Biochemist: The target is a cytosolic fatty-acid binding protein from Hymenolepididae, a tapeworm family, and the binder is a nanobody.

Target sequence: MEPFIGCWKYQTHENFDKFLNCVGVPYLISKIAVRMPASLSFARTENPDEYRTELSTITKTTGGIFKVGEGFQESTMRGGFMDSKIWLEDGVMKQEQNTDKGLIRTTRKIEGDTMFVTYNVGNIDSSQTYVKTS

Starting nanobody: QVQLVESGGGLVQAGGSLRLSCAASGFTISKFRNAWYRQAPGKEREWVAAIYPIDGIIRYADSVKGRFTISRDNAKNTVYLQMNSLKPEDTAVYYCNVLDIRRPSRPKRYWGQGTQVTVSA

Predicted structure:
Amino acid sequence: MEPFIGCWKYQTHENFDKFLNCVGVPYLISKIAVRMPASLSFARTENPDEYRTELSTITKTTGGIFKVGEGFQESTMRGGFMDSKIWLEDGVMKQEQNTDKGLIRTTRKIEGDTMFVTYNVGNIDSSQTYVKTS
Amino acid sequence: QVQLVESGGGLVQAGGSLRLSCAASGFTISKFRNAWYRQAPGKEREWVAAIYPIDGIIRYADSVKGRFTISRDNAKNTVYLQMNSLKPEDTAVYYCNVLDIRRPSRPKRYWGQGTQVTVSA
Repeated sequence: MEPFIGCWKYQTHENFDKFLNCVGVPYLISKIAVRMPASLSFARTENPDEYRTELSTITKTTGGIFKVGEGFQESTMRGGFMDSKIWLEDGVMKQEQNTDKGLIRTTRKIEGDTMFVTYNVGNIDSSQTYVKTS
Repeated sequence: QVQLVESGGGLVQAGGSLRLSCAASGFTISKFRNAWYRQAPGKEREWVAAIYPIDGIIRYADSVKGRFTISRDNAKNTVYLQMNSLKPEDTAVYYCNVLDIRRPSRPKRYWGQGTQVTVSA
């Protein structure tokens, strides 16, 4: 987890508007959202092996508290919660989120000062980059 | 054809300053992440500083923070590294790097040939 700890700012995307639409974001909102600032963070809590993740946009902050490899409740942009799990494979962070629109599969890989993120739901693939701010 | 040409290296005494330039041709440098890396003899290439296209975010390695400043002149299509308070441990070949992250699934990296910086005690 150590390389991921800190704050990350969204930079670029590929097909993320289509991904957002597929998971239930209205078309026009998805087109706007990919042009807006967003931040992702991972932090340690006071408990051993426990982390906090937050995704902040101009409208809302979502996330949850998790232990690596254990299921947890993650808040959603619509309100409410979804089942989520975050784990590591060879330094790559992986996440699965169970939604009413299907299973979202996410990977996060750090190369230098840049985090490369991939998303999959059904037959839709998307990607983003983030830069570490702190 | 994408080209990156570094210049401004040389020999300088400790405490001195140098300004490195990276002139780009074949693309618009402001649309990409621009970075400086360095490689000392017998060591791995290490990241020094970066400037990002979105929001103009700037980052520095801890070893150079407060001493080095990265900047960009869009009219000249050039990235700079102002190096102040130089130390012997800053001695290295300095490389300009461009990362095209417009398509995150297919990132492209470009390197210059490097410029030598030598800091004498």

Where is the site?

Structural biologist: Mostly on strands, spanning target K9 to E14, E111 to F116 and S127 to S134. Numbering runs sequentially along each chain, with no antibody scheme. All structures and binding effects here are computed and would need testing by experiment. The starting nanobody is our template until a candidate improves on it.

Biochemist: Should S105N, in CDR3, be considered a gain-of-binding change?

Structural biologist: No, it is predicted to lose binding. Serine hydrogen-bonds to target E14 through both backbone and side chain. With asparagine, no reliable binding arrangement emerges, perhaps because the longer side chain fits poorly.

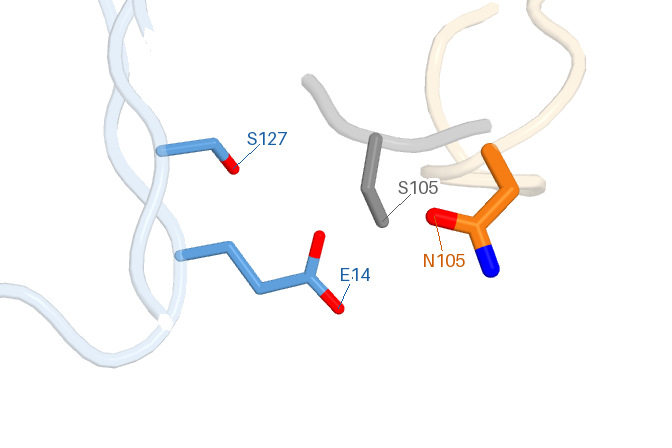
S105N laid onto the template's pose near target E14 and S127, with the old side chain gray, the new one orange and target residues blue. Each close-up shows one of several predicted models, with close polar atoms joined by dashes; the text counts only contacts that most of the models share.

Biochemist: How would you characterise P104G, next door?

Structural biologist: Very unfavourable: predicted binding suffers badly. Proline rests against target T12, H13 and S127 to T129, while the glycine candidate cannot be placed with confidence. Glycine probably sacrifices both the ring's contact surface and its stiffening of the loop.

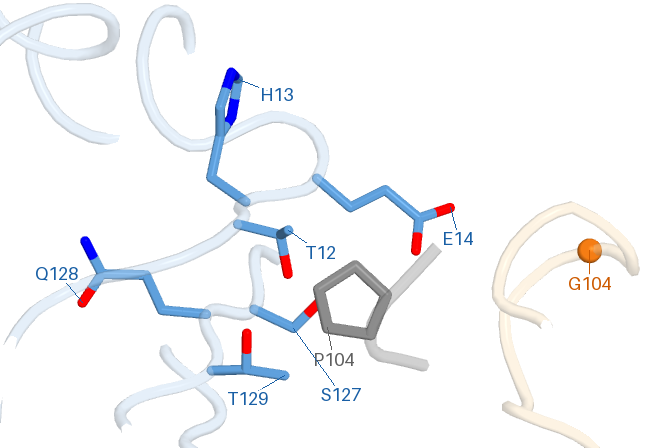
P104G laid onto the template's pose, with target T12 to E14 and S127 to T129.

Biochemist: Does F32A, in CDR1, hurt or help?

Structural biologist: It helps predicted binding, and becomes the template. Neither phenylalanine nor alanine touches the target consistently, so contacts don't explain the gain.

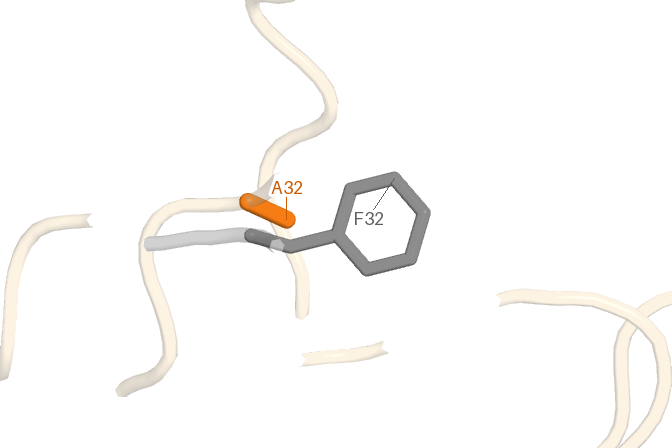
F32A, with no target residue close enough to draw.

Biochemist: Does R109L, in CDR3, gain binding?

Structural biologist: No, the predicted loss is large. Arginine forms a salt bridge with target E111. Leucine has no charge to offer that carboxylate, which may be why the complex becomes uncertain.

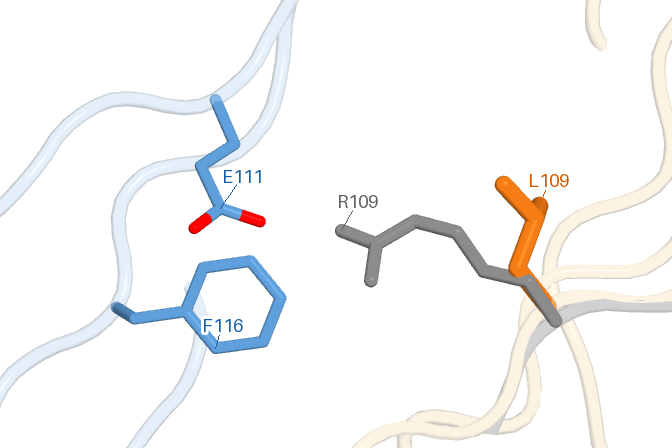
R109L, with target E111 and F116.

Biochemist: What is the effect of D55A/P104G, in CDR2 and CDR3?

Structural biologist: Strongly unfavourable in the prediction, with no dependable pose. Binder D55 paired with target K9 at the start but has no stable contact in this template. P104G removes the proline's broad contact and was very damaging alone, so we learn little about D55A.

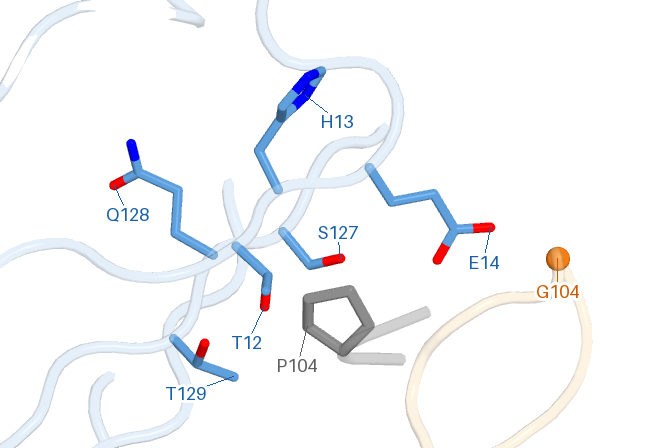
P104G laid onto the template's pose beside target T12 to E14 and S127 to T129.

Biochemist: Does R109K help or hurt?

Structural biologist: Neither: predicted binding is about the same, and the template stays. The salt bridge to target E111 fades to a glancing touch, while binder R59 gains contact with target V131. Given the leucine result, positive charge here seems to matter more than the exact bridge.

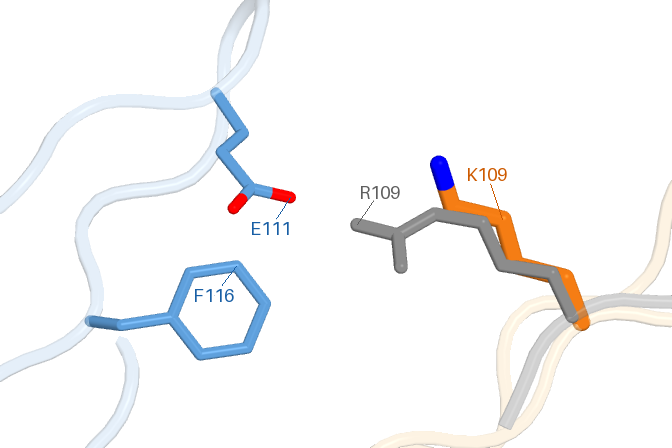
R109K, with target E111 and F116.

Biochemist: Is Y52L/R59T, in CDR2, a gain-of-binding candidate?

Structural biologist: No, it loses predicted binding. Leucine keeps the tyrosine's contacts with target Q11 and V131 but lacks its hydrogen bonds to D113 and T114. Threonine hydrogen-bonds to target D113, replacing the arginine's salt bridge, and no longer reaches K132. Binder I54 and I57 also lose contacts. Either change could be responsible.

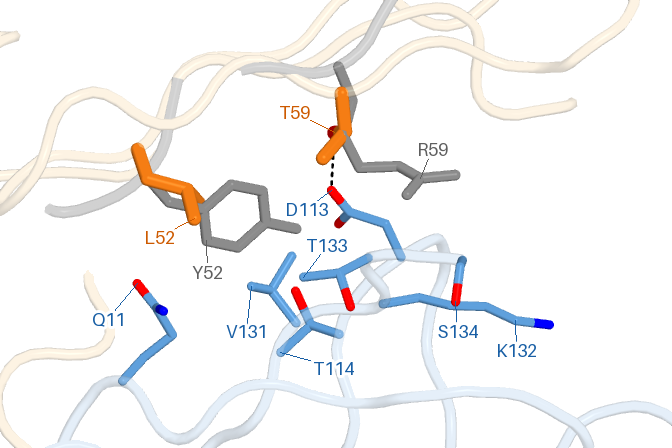
Y52L/R59T, with target Q11, D113, T114 and V131 to S134.

Biochemist: How would you describe G56D, also in CDR2?

Structural biologist: Favourable: computed binding improves, and this is the new template. Neither residue makes a lasting target contact. An effect on loop shape or overall charge is conceivable, but the contacts offer no explanation.

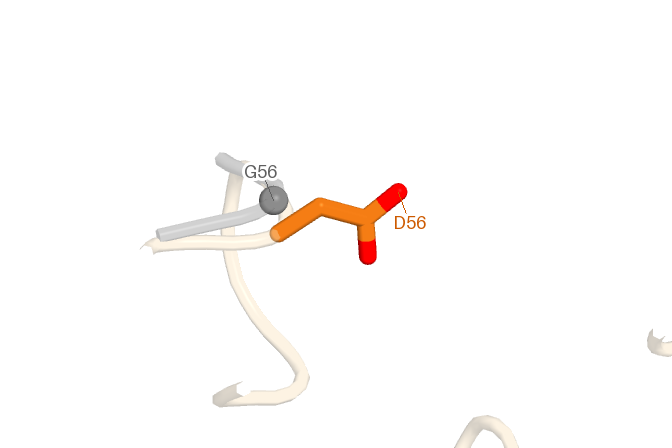
G56D, with no target residue within drawing range.

Biochemist: Does I29L/K31E, in CDR1, hurt or help?

Structural biologist: It is predicted to help, so both changes join the template. One reshapes a hydrophobic side chain and the other reverses a charge. Neither position engages the target steadily before or after, and we cannot say which change matters.

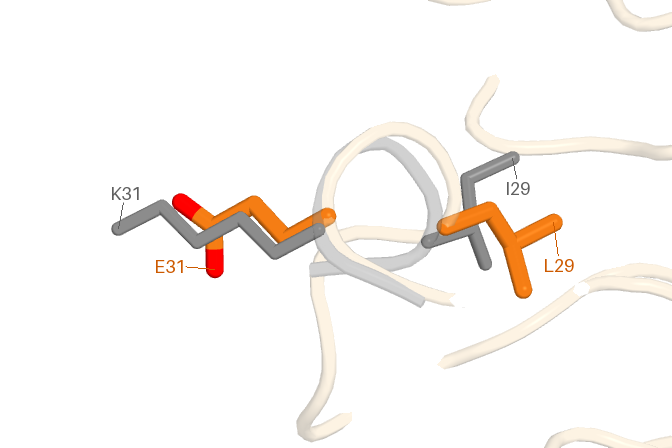
I29L/K31E, with no target residue near enough to show.

Biochemist: Should R59T/L99D count as a gain?

Structural biologist: No, modelled binding drops sharply. Threonine still hydrogen-bonds to target D113, but the arginine's salt bridge and its bonds to the K132 and T133 backbone are gone. In CDR3, L99 grazes target T114 and F116, whereas aspartate makes no regular contact. Both changes add net negative charge near an acidic patch, a plausible shared cost.

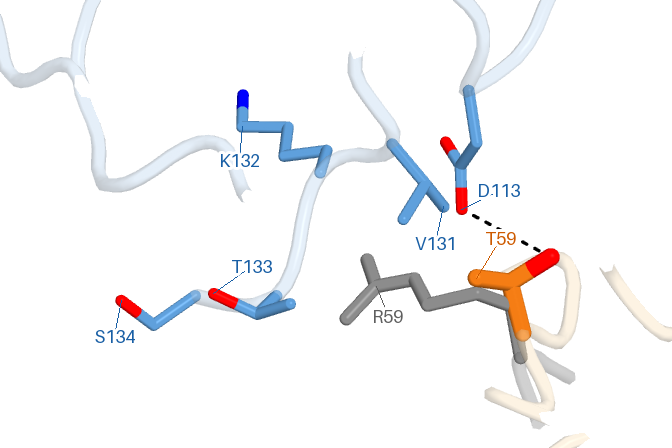
R59T, with target D113 and V131 to S134.

Biochemist: How does I54T/R109M affect binding?

Structural biologist: Very unfavourably, by prediction. In CDR2, threonine still touches target Q11 but loses the isoleucine's backbone hydrogen bond to it. Uncharged methionine gives up the bridge to target E111. Binder D55 pairs with target K9 again, while binder I57 leaves T133. The leucine result makes R109M the likelier cause, though it isn't isolated.

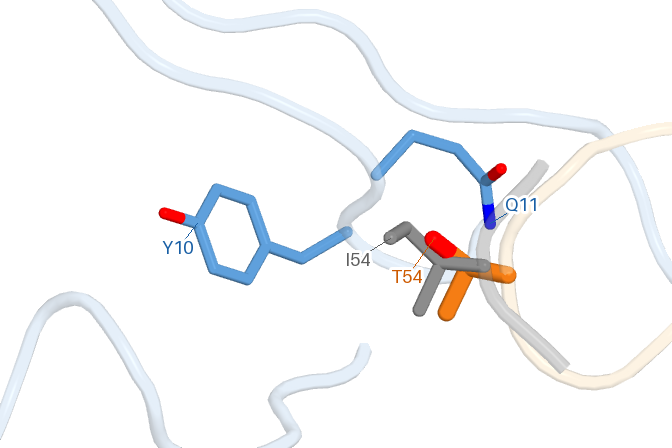
I54T, with target Y10 and Q11.

Biochemist: Does P104G/R109F help or hurt?

Structural biologist: It hurts predicted binding severely, leaving the pose unresolved. The candidate lacks both the proline ring against the target strands and the charge facing target E111. Phenylalanine's own effect cannot be separated from glycine's.

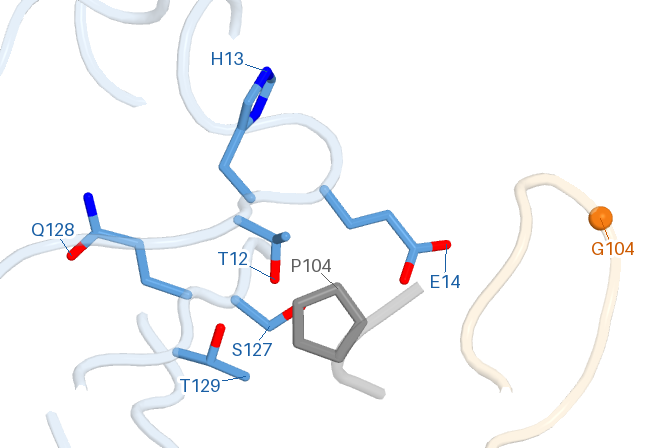
P104G laid onto the template's pose, facing target T12 to E14 and S127 to T129.

Biochemist: Is P104R/R109W a gain-of-binding variant?

Structural biologist: No, it is expected to bind far more weakly, and no trustworthy pose emerges. Long, flexible arginine probably fits badly where compact proline nestles, and tryptophan cannot form a salt bridge with target E111. Their shares of the loss are unknown.

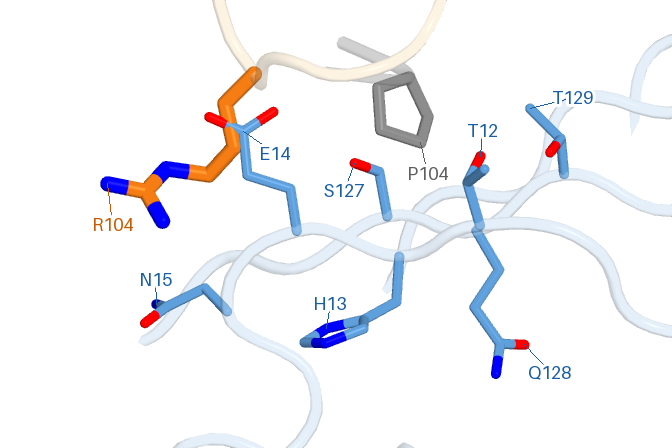
P104R laid onto the template's pose, with target T12 to N15 and S127 to T129.

Biochemist: How would you characterise R33G/I101V?

Structural biologist: Highly unfavourable in the model, with the binder's placement uncertain. In CDR1, R33 only brushes target T114. In CDR3, I101 lies against target T12, F116 and T129, and its backbone hydrogen-bonds to T12. Valine may underfill that space, or glycine may loosen CDR1; the pair cannot tell us which.

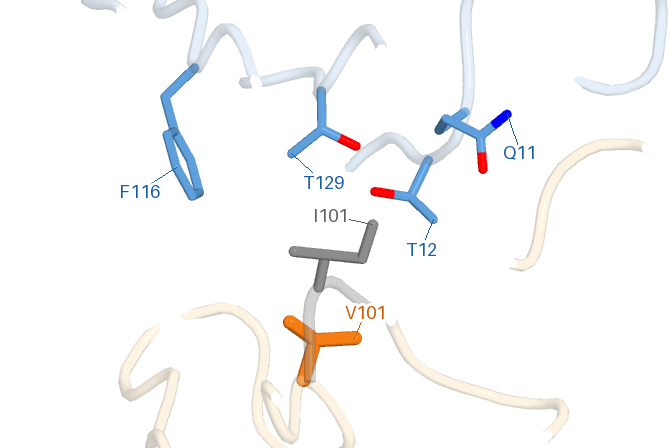
I101V laid onto the template's pose, with target Q11, T12, F116 and T129.

Biochemist: Does Y52H hurt or help?

Structural biologist: It hurts, in the prediction. Histidine keeps target V131 and hydrogen-bonds to D113, but loses the tyrosine's Q11 contact and T114 hydrogen bond. Binder R33, D55 and L99 gain contacts, while I54 loses its backbone bond and I57 leaves target K9 and T133. The shorter ring seems to reseat CDR2 less favourably, despite new salt bridges.

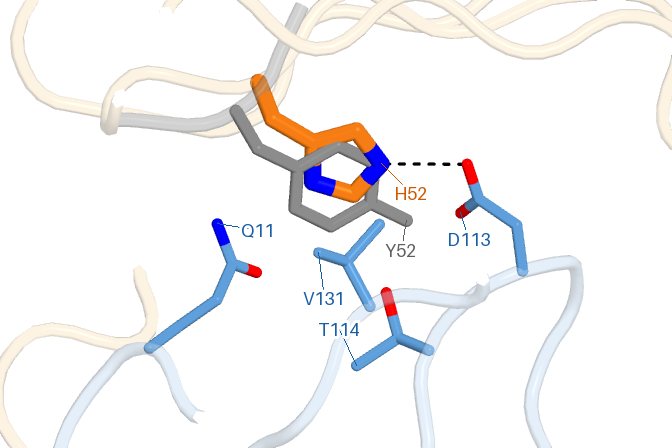
Y52H, with target Q11, D113, T114 and V131.

Biochemist: Does I54V gain binding?

Structural biologist: No, the predicted effect is neutral, and the template is unchanged. Valine preserves both the contact and the backbone hydrogen bond with target Q11, and binder D55 bridges to target K9. Isoleucine's extra carbon appears dispensable.

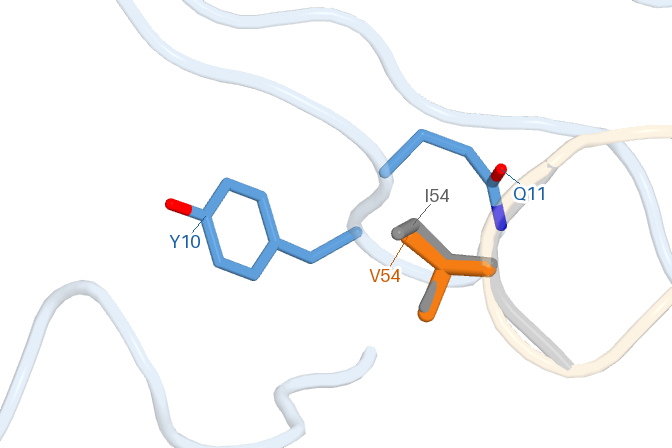
I54V, with target Y10 and Q11.

Biochemist: What is the effect of R59E?

Structural biologist: Very unfavourable: computed binding falls steeply and the pose becomes doubtful. Arginine pairs with target D113 and donates hydrogen bonds to the K132 and T133 backbone. Glutamate cannot donate those bonds and probably repels D113.

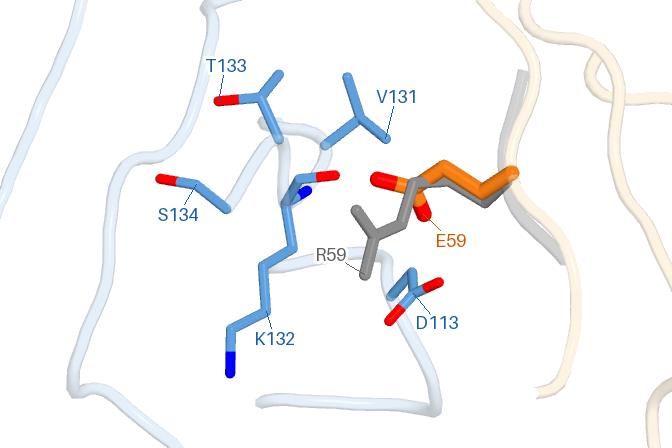
R59E laid onto the template's pose, with target D113 and V131 to S134.

Biochemist: Does S105H help or hurt?

Structural biologist: It hurts predicted binding. In this template, serine hydrogen-bonds to target E14 and, through its backbone, to S127. Histidine bonds to E14 through its backbone instead, also bonds to S127, and leans against S126 and S127. Together with asparagine, this suggests that serine's small hydroxyl side chain suits the spot better than extra bulk.

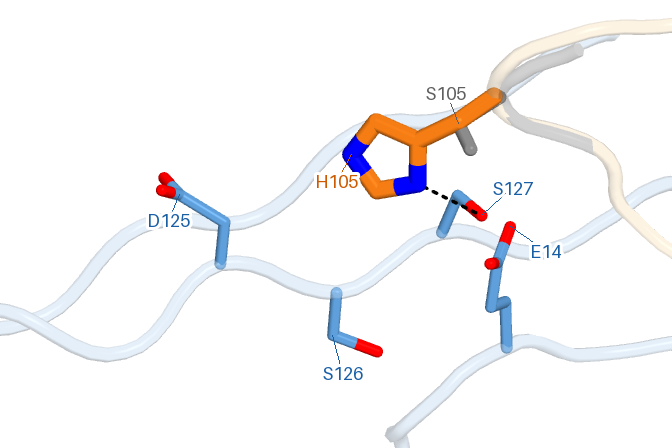
S105H, with target E14 and D125 to S127.

Biochemist: Which design comes out best overall?

Structural biologist: The template carrying I29L/K31E/F32A/G56D. Its predicted binding is far better than the starting nanobody's and its modelled interface is confident, although none of these changes contacts the target steadily.

Final nanobody: QVQLVESGGGLVQAGGSLRLSCAASGFTLSEARNAWYRQAPGKEREWVAAIYPIDDIIRYADSVKGRFTISRDNAKNTVYLQMNSLKPEDTAVYYCNVLDIRRPSRPKRYWGQGTQVTVSA

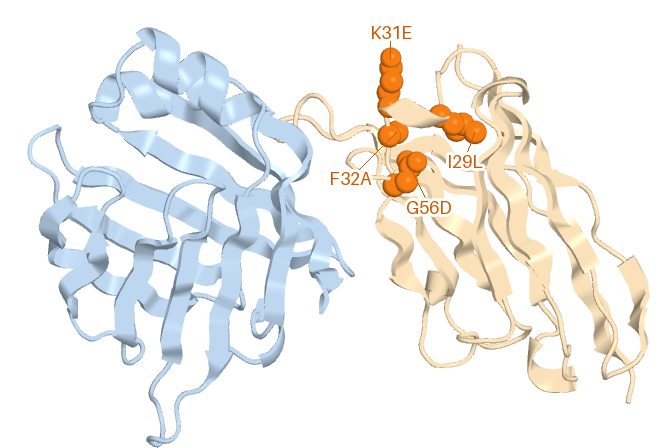
The final complex, with the target pale blue, the binder pale orange and side chains that differ from the start as orange spheres.

Biochemist: So what does this target want from a binder?

Structural biologist: In CDR3, the predictions favour proline at 104 against the target strands, small polar serine at 105 by target E14, and arginine or lysine at 109 facing E111. Binder I101 and P107 supply hydrophobic contact with target F116, and binder R103 lies against E14, though none was changed alone.

In CDR2, they favour tyrosine at 52 for target Q11, T114 and V131, isoleucine or valine at 54 for Q11, and arginine at 59 for D113 and the K132 and T133 backbone. Binder I57 adds contact with target K9, V131 and T133.

They argue against glycine at 104, larger side chains at 105, histidine at 52, an acid at 59 and loss of the positive charge at 109. The predicted gains come from keeping that contact surface intact and varying nearby CDR1 and CDR2 positions.